An arginine on one of the target's helices donates hydrogen bonds to the backbone of the binder, beside a patch of aromatic and aliphatic side chains. The target is an FCP1 homology domain-containing protein from Asparagus officinalis, and the binder is a 75-residue helical minibinder. All structures and outcomes here are computed, with the effect of each change inferred from predicted complexes and never measured.

Target sequence: MTLFLDLDETLVHSKTDPAPINYDFVVFPRIDGQIVPFYVLKRPGVDQFLKMAATKFEIVVFTAGLEEYASRVLDLLDPKGEVIAHRLYRDSCRQIGGKYVKDLSDLGRDLGRVAIVDDNPMSFSLQPENAVRVKPFVSDPEDEELKRVMEFLDVAVKFEDVRDAVKFFVGGVVGEPVG

Starting binder: MSEEELFAIVRRIMELARRWVKGEITKEELRAELEALKRDDPDLLEELRELARRHPGNRSARIVFAFFKAVLFGQ

That arginine is the target's R90, and it meets the backbone of binder W20 and V21 near the end of helix 1. Binder helix 4 lies along the target's Q34, V36 and P37. Each step makes one or more replacements in the template, the best design so far, and is compared with it.

Introduce R18->Y in step 1 and what you get is no real shift in predicted binding. The arginine, in helix 1, hydrogen-bonds to the backbone of target S14 and lies against K15, T16 and F38. Tyrosine keeps that packing, adds target V36 and bonds to the backbone of P37 instead. Elsewhere, binder T26 reaches target Q95, while binder K22 loses its salt bridge to target D8. The exchanges appear to balance, and the template stays.

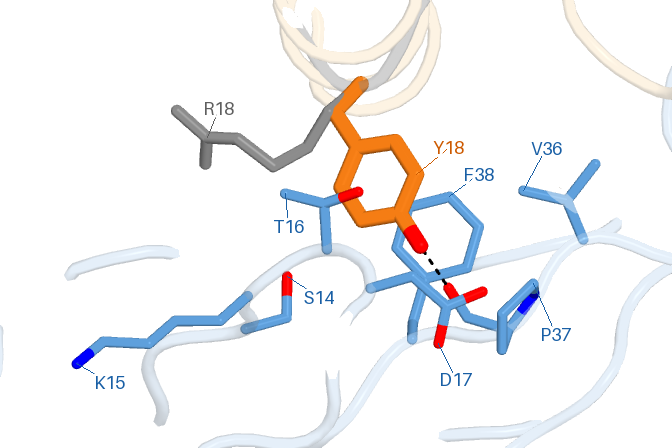
R18->Y beside target S14, T16, P37 and F38, with the old side chain gray, the new one orange and target residues blue. In every panel, a dashed line is a polar contact in that particular model; the text goes by what most predictions agree on, which may be fewer bonds.

In step 2, what M14->H/G23->K/I25->F/E28->H does to predicted binding is weaken it sharply. The variant has no reliable placement on the target. In the template, binder M14 rests on target T16, while the other replaced residues only graze the surface. Larger side chains in the loop after helix 1 may crowd the site, but no single replacement can be blamed.

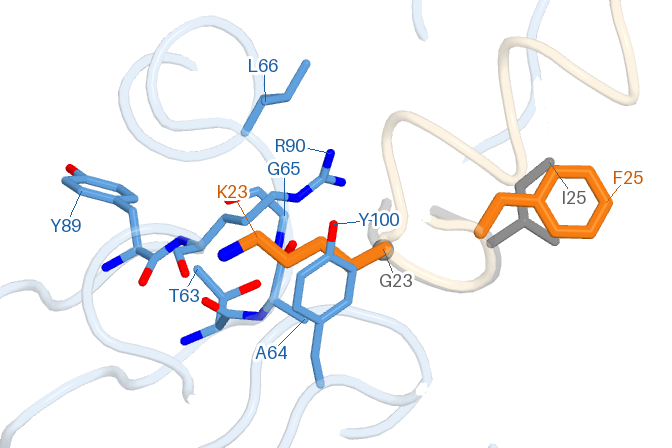
G23->K and I25->F overlaid on the template's pose, near target A64, G65, R90 and Y100.

The predicted affinity of step 3's G23->V variant, set against the template, comes out far behind. The glycine sits in that loop, just brushing target A64, G65, R90 and Y100, and with valine the complex no longer forms convincingly. Glycine often ends a helix with backbone angles that branched residues adopt poorly, so this turn probably needs its flexibility, its small size or both.

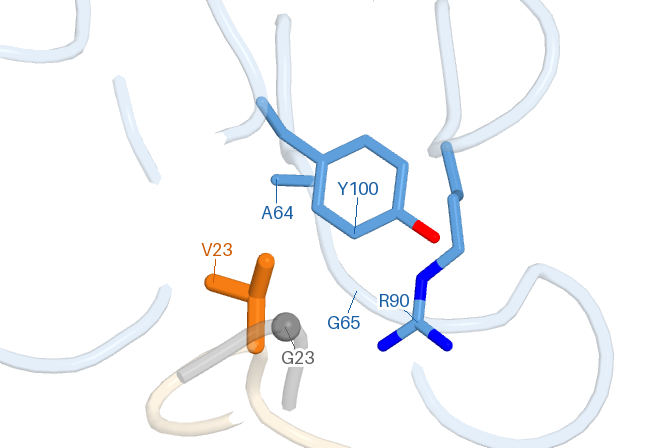
G23->V near target A64, G65, R90 and Y100.

With V21->H in step 4, the modelled hold of the binder on the target loosens drastically. The valine nestles among target I31, F38, L66 and Y69, while its backbone bonds to R90 and to the backbone of L66. The histidine variant finds no dependable pose. A polar ring is likely the wrong shape and chemistry for this greasy pocket.

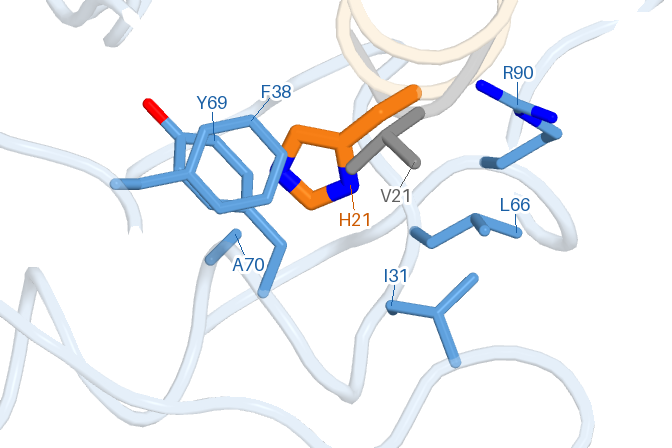
V21->H overlaid on the template's pose, among target I31, F38, L66, Y69 and R90.

If the binder is edited by V21->I, as in step 5, it is expected to bind about as strongly. Isoleucine keeps the same pocket partners and backbone bonds, although binder R18 loses touch with target S14, K15 and F38. The pocket seems to accept a slightly larger branched hydrocarbon without rewarding it, and valine stays.

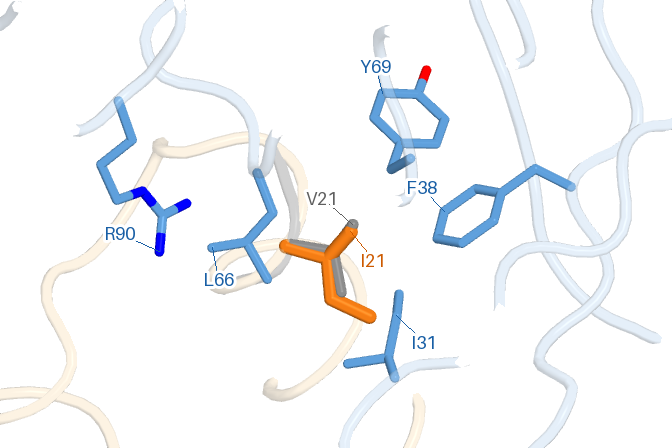
V21->I among target I31, F38, L66, Y69 and R90.

Predicted binding verdict for step 6, R59->K in the binder: much worsened. From helix 4, the arginine forms a salt bridge with target D17, lies on P37 and hydrogen-bonds to Y39. Lysine only just reaches D17. Since the charge is unchanged, the reach and flat, multi-donor shape of the guanidinium group are probably what count.

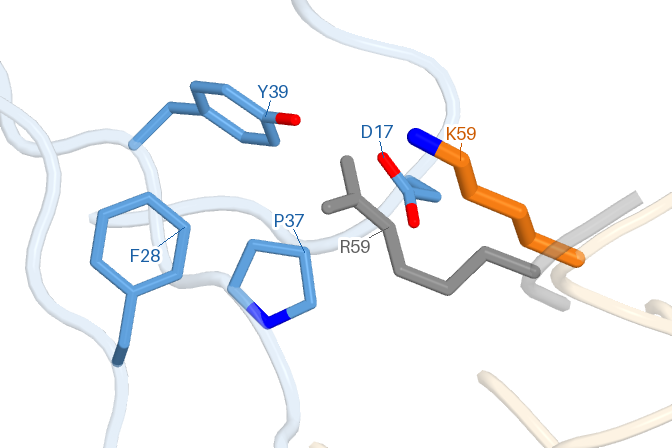
R59->K beside target D17, F28, P37 and Y39.

Introduce E29->N in step 7 and predicted binding hardly shifts. Both side chains, on helix 2, merely skim target G98. Removing the charge brings no new interaction, and the template is kept.

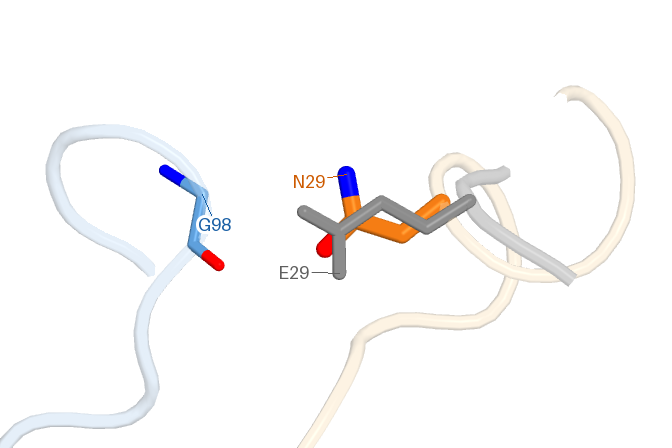
E29->N near target G98.

What D40->A does to computed binding in step 8 is leave it much as it is. This helix 2 position makes no lasting contact with the target as either residue, which fits the lack of effect. It is not carried forward.

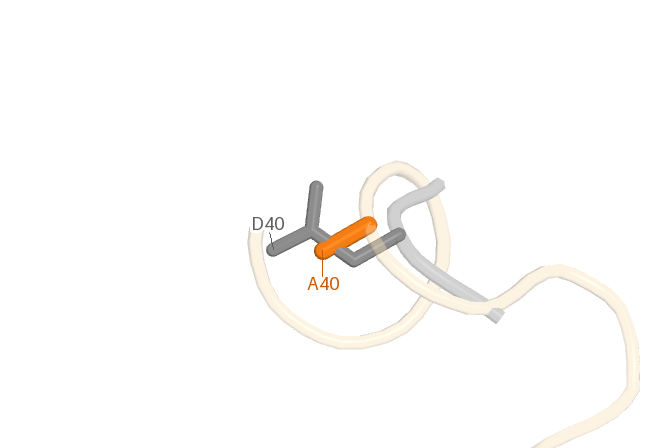
D40->A, with no target residue close enough to be drawn.

In step 9, the predicted affinity of the V21->A/I25->A/R59->Y/S60->A variant falls far behind the template's. No trustworthy complex emerges. Alanine would underfill the pocket around binder position 21, and tyrosine cannot form a salt bridge with target D17. Either could outweigh the changes at binder I25 and S60, which hardly meet the target, but the step does not separate them.

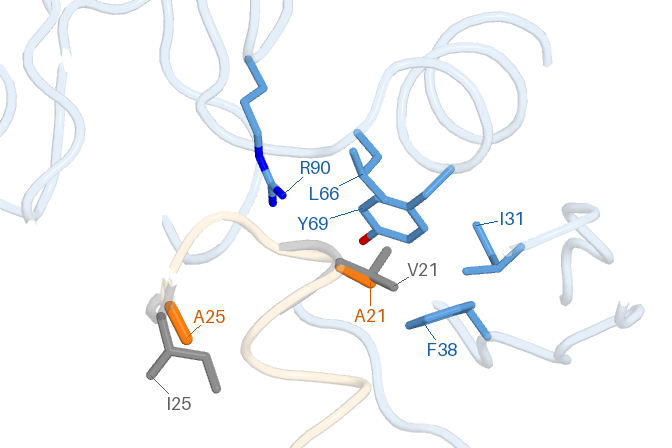
V21->A and I25->A overlaid on the template's pose, with target I31, F38, L66, Y69 and R90.

With M14->G/R18->D/E24->D/S60->A in step 10, the binder's predicted hold loosens. Glycine gives up the packing on target T16, and aspartate 18 largely withdraws from target S14, K15, T16 and F38. Binder D24 remains near the like-charged target E9, binder A60 settles on target D17, and binder K22 loses its bridge to target D8. Glycine and aspartate both favor helices poorly, so a less stable helix 1 may contribute.

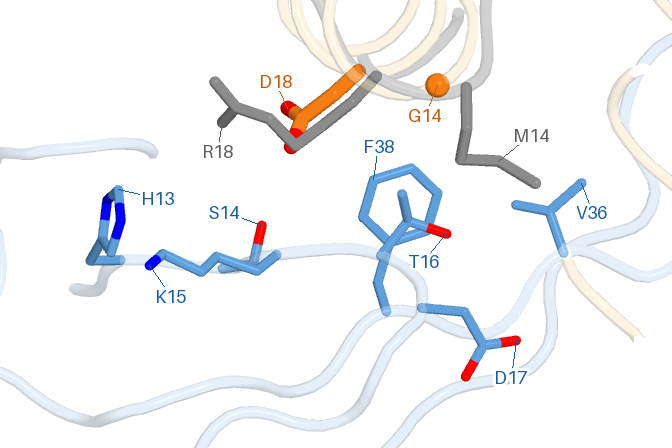
R18->D and M14->G beside target S14, K15, T16 and F38.

If the binder is edited by W20->I/K22->Y/E24->Q/S60->H in step 11, it is predicted to bind far less strongly. The variant has no settled position. In the template, binder W20 covers target I31 and L66, and binder K22 pairs with the acidic target D8 and E9 while bonding to the backbone of S14. Losing the large ring or the positive charge is a plausible cause, though neither is tested alone.

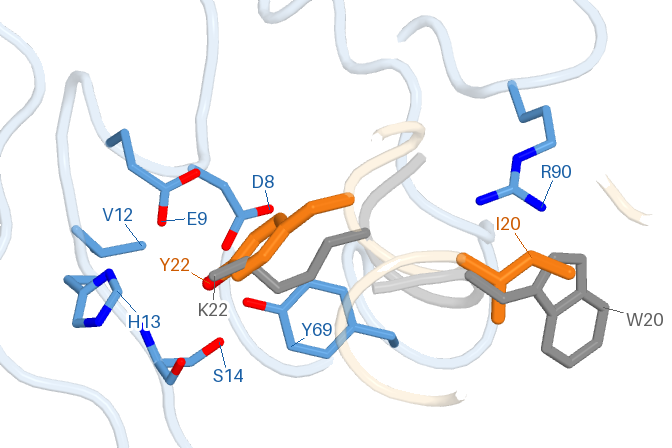
K22->Y and W20->I overlaid on the template's pose, near target D8, E9, S14, Y69 and R90.

Computed binding verdict for step 12, K27->R/E28->M/I63->Y/F67->Y: greatly worsened. Here too the binder cannot be placed with confidence. Of the replaced residues, only I63 in helix 4 sits firmly on the target, against V36. A bulky tyrosine might push that helix away, but the other replacements may share responsibility.

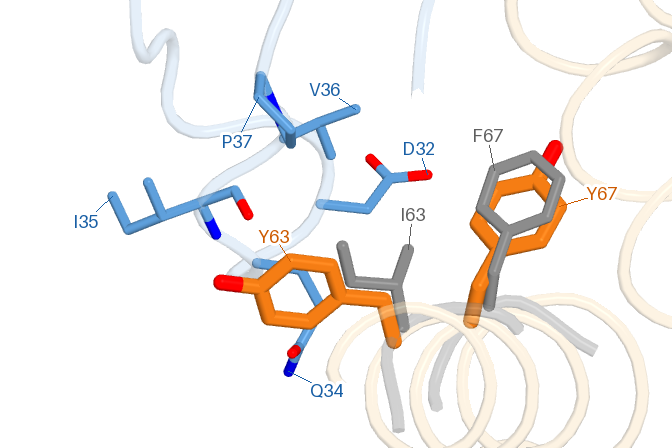
I63->Y and F67->Y overlaid on the template's pose, along target D32, Q34, V36 and P37.

Introduce R18->A in step 13 and what you get is an improvement in predicted binding. Alanine keeps the packing on target F38 but drops the contacts with S14, K15 and T16, and binder K22 no longer bridges to target D8. These losses do not explain the gain. Alanine may steady helix 1, or fit more easily than a long side chain. This variant becomes the template.

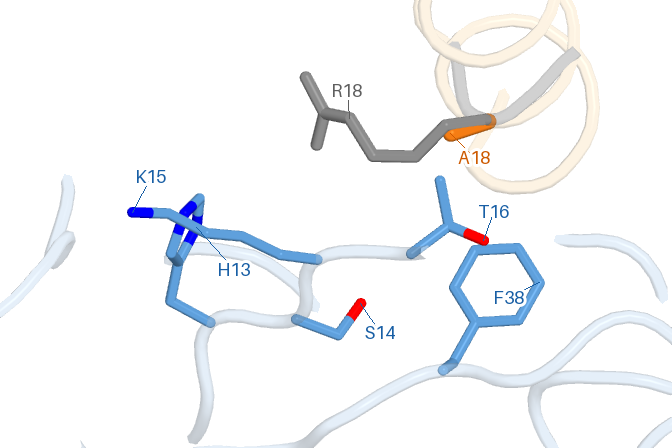
R18->A beside target S14, K15, T16 and F38.

In step 14, what E24->I/I25->A/E28->D/E29->W does to modelled binding is leave it essentially as is. Isoleucine 24 removes the negative charge near target E9, alanine 25 still just skims target Y100, and positions 28 and 29 lose their faint contacts. Binder F67 gains packing on target I31. These rim positions appear tolerant, and the template stands.

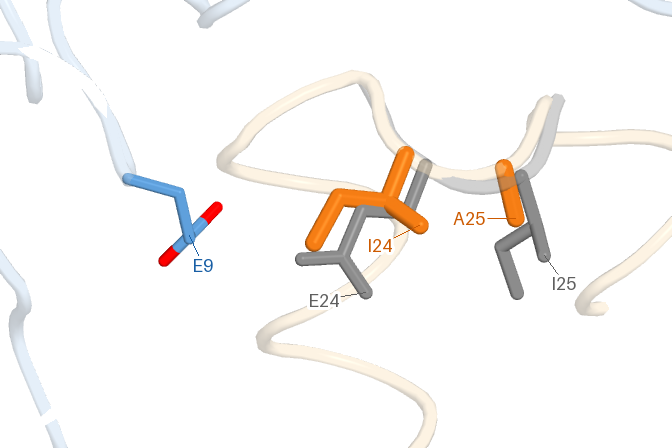
E24->I and I25->A near target E9.

The expected affinity of step 15's M14->A/E29->D/R59->K/A66->V variant comes out behind. Lysine 59 makes no sustained contact, alanine 14 scarcely reaches target T16, and binder I63 comes off target V36. Valine 66 still meets target Q34, and aspartate 29 remains marginal. R59->K is the likeliest cause given step 6, although the decline is smaller here.

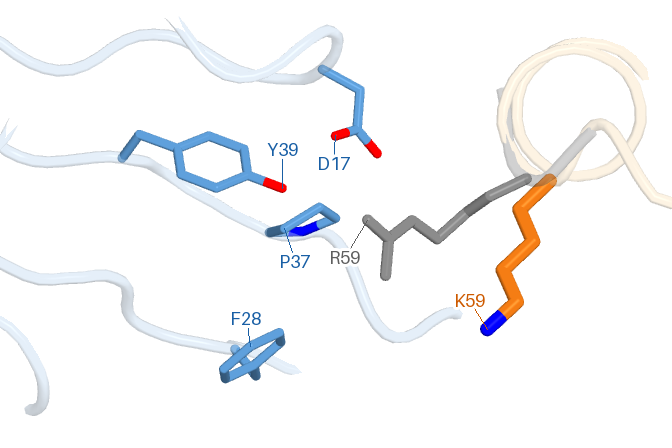
R59->K beside target D17, F28, P37 and Y39.

With V21->I/K22->R/E24->P/E29->Q in step 16, the predicted hold is about unchanged. Isoleucine fills the pocket but loses the backbone bond to target R90. Arginine 22 gives up the salt bridge to target E9, keeps the bond to the S14 backbone, and adds contacts with F38 and G65. Proline 24 leaves the interface, glutamine 29 bonds to the backbone of target G98, and binder F67 meets target I31, Q34 and V36. Gains and losses seem to cancel, and nothing is adopted.

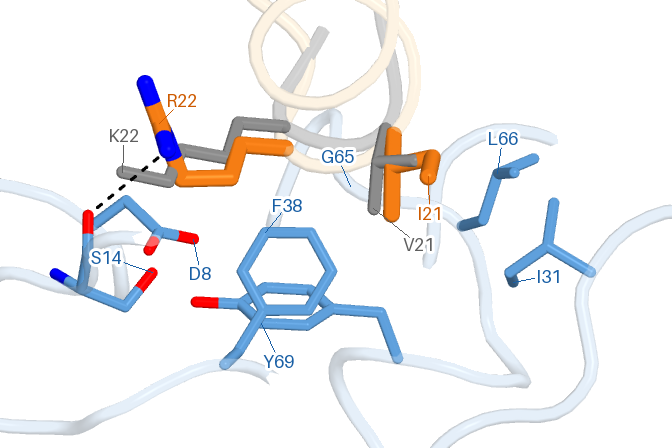
K22->R and V21->I among target D8, S14, I31, F38, G65, L66 and Y69.

If the binder is edited by M14->I/V21->T/K22->A/R62->T in step 17, it is expected to bind much less strongly. No credible pose is found. Threonine would put a hydroxyl into the hydrophobic pocket, and alanine 22 cannot reach target E9. Both are reasonable suspects, but their effects are entangled with those at binder positions 14 and 62.

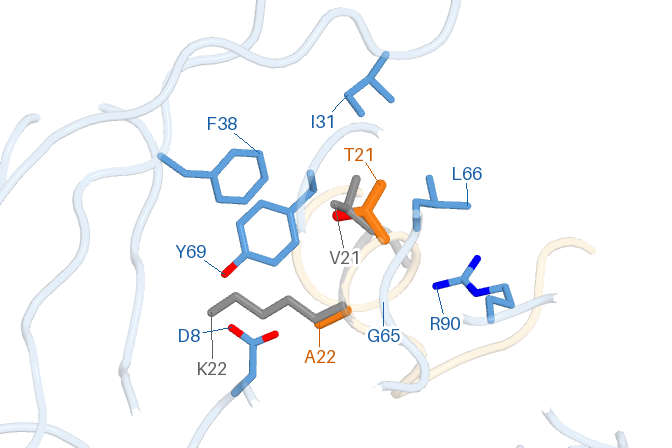
V21->T and K22->A overlaid on the template's pose, with target D8, I31, F38, L66 and Y69.

Predicted binding verdict for step 18, W20->Y/E29->Q/A66->G/F68->Y: improved. Tyrosine 20 keeps the packing on target L66 and the backbone bond to R90, but releases I31 and D32. Glutamine 29 bonds to the backbone of target G98, glycine 66 eases off target Q34, and tyrosine 68 stays out of the interface. Binder R59 and F67 gain packing on target D17 and D32 respectively, while binder K22 leaves target Y69. The G98 bond also appears in step 16 without a net gain, so credit belongs to the set, which is carried forward.

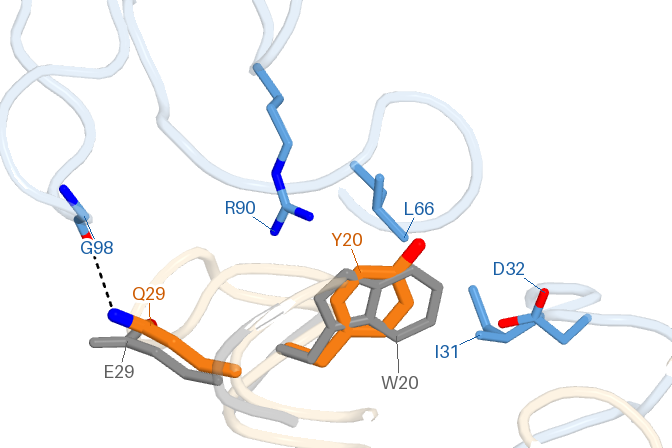
W20->Y and E29->Q with target I31, D32, L66, R90 and G98.

The best design overall is therefore R18->A/W20->Y/E29->Q/A66->G/F68->Y. Its interface is modelled with confidence, and its predicted binding is far better than that of the starting binder.

Final binder: MSEEELFAIVRRIMELAARYVKGEITKEQLRAELEALKRDDPDLLEELRELARRHPGNRSARIVFGFYKAVLFGQ

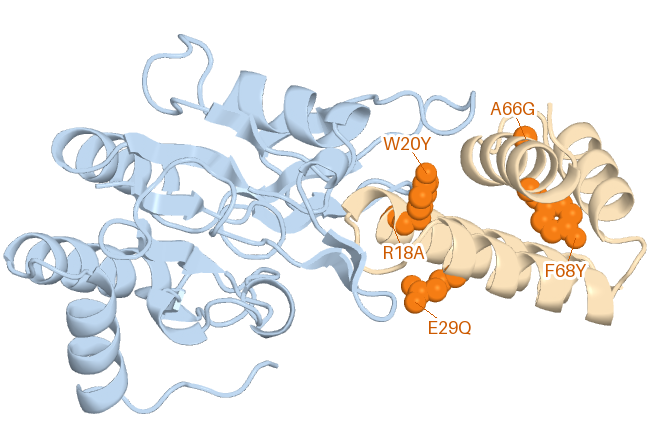
The whole final complex, with the target pale blue, the binder pale orange and side chains that differ from the start as orange spheres.

The predictions favor an interface anchored at the end of binder helix 1. Position 21 needs a branched hydrocarbon, valine or isoleucine, in the pocket lined by target I31, F38, L66 and Y69, and position 23 should stay glycine. Alanine is preferred at 18. Less firmly, the predictions support an aromatic residue at 20 against target L66 and a basic one at 22 near target D8 and E9.

On helix 4, they favor arginine at 59 for target D17 and P37. Binder M14 on target T16 and binder I63 on target V36 are worth keeping, though neither is varied alone. Binder positions 24, 25, 28, 29 and 40 look permissive, with glutamine at 29 able to reach the backbone of target G98. The clearest things to avoid are a polar ring at 21, a branched side chain at 23 and lysine in place of arginine at 59.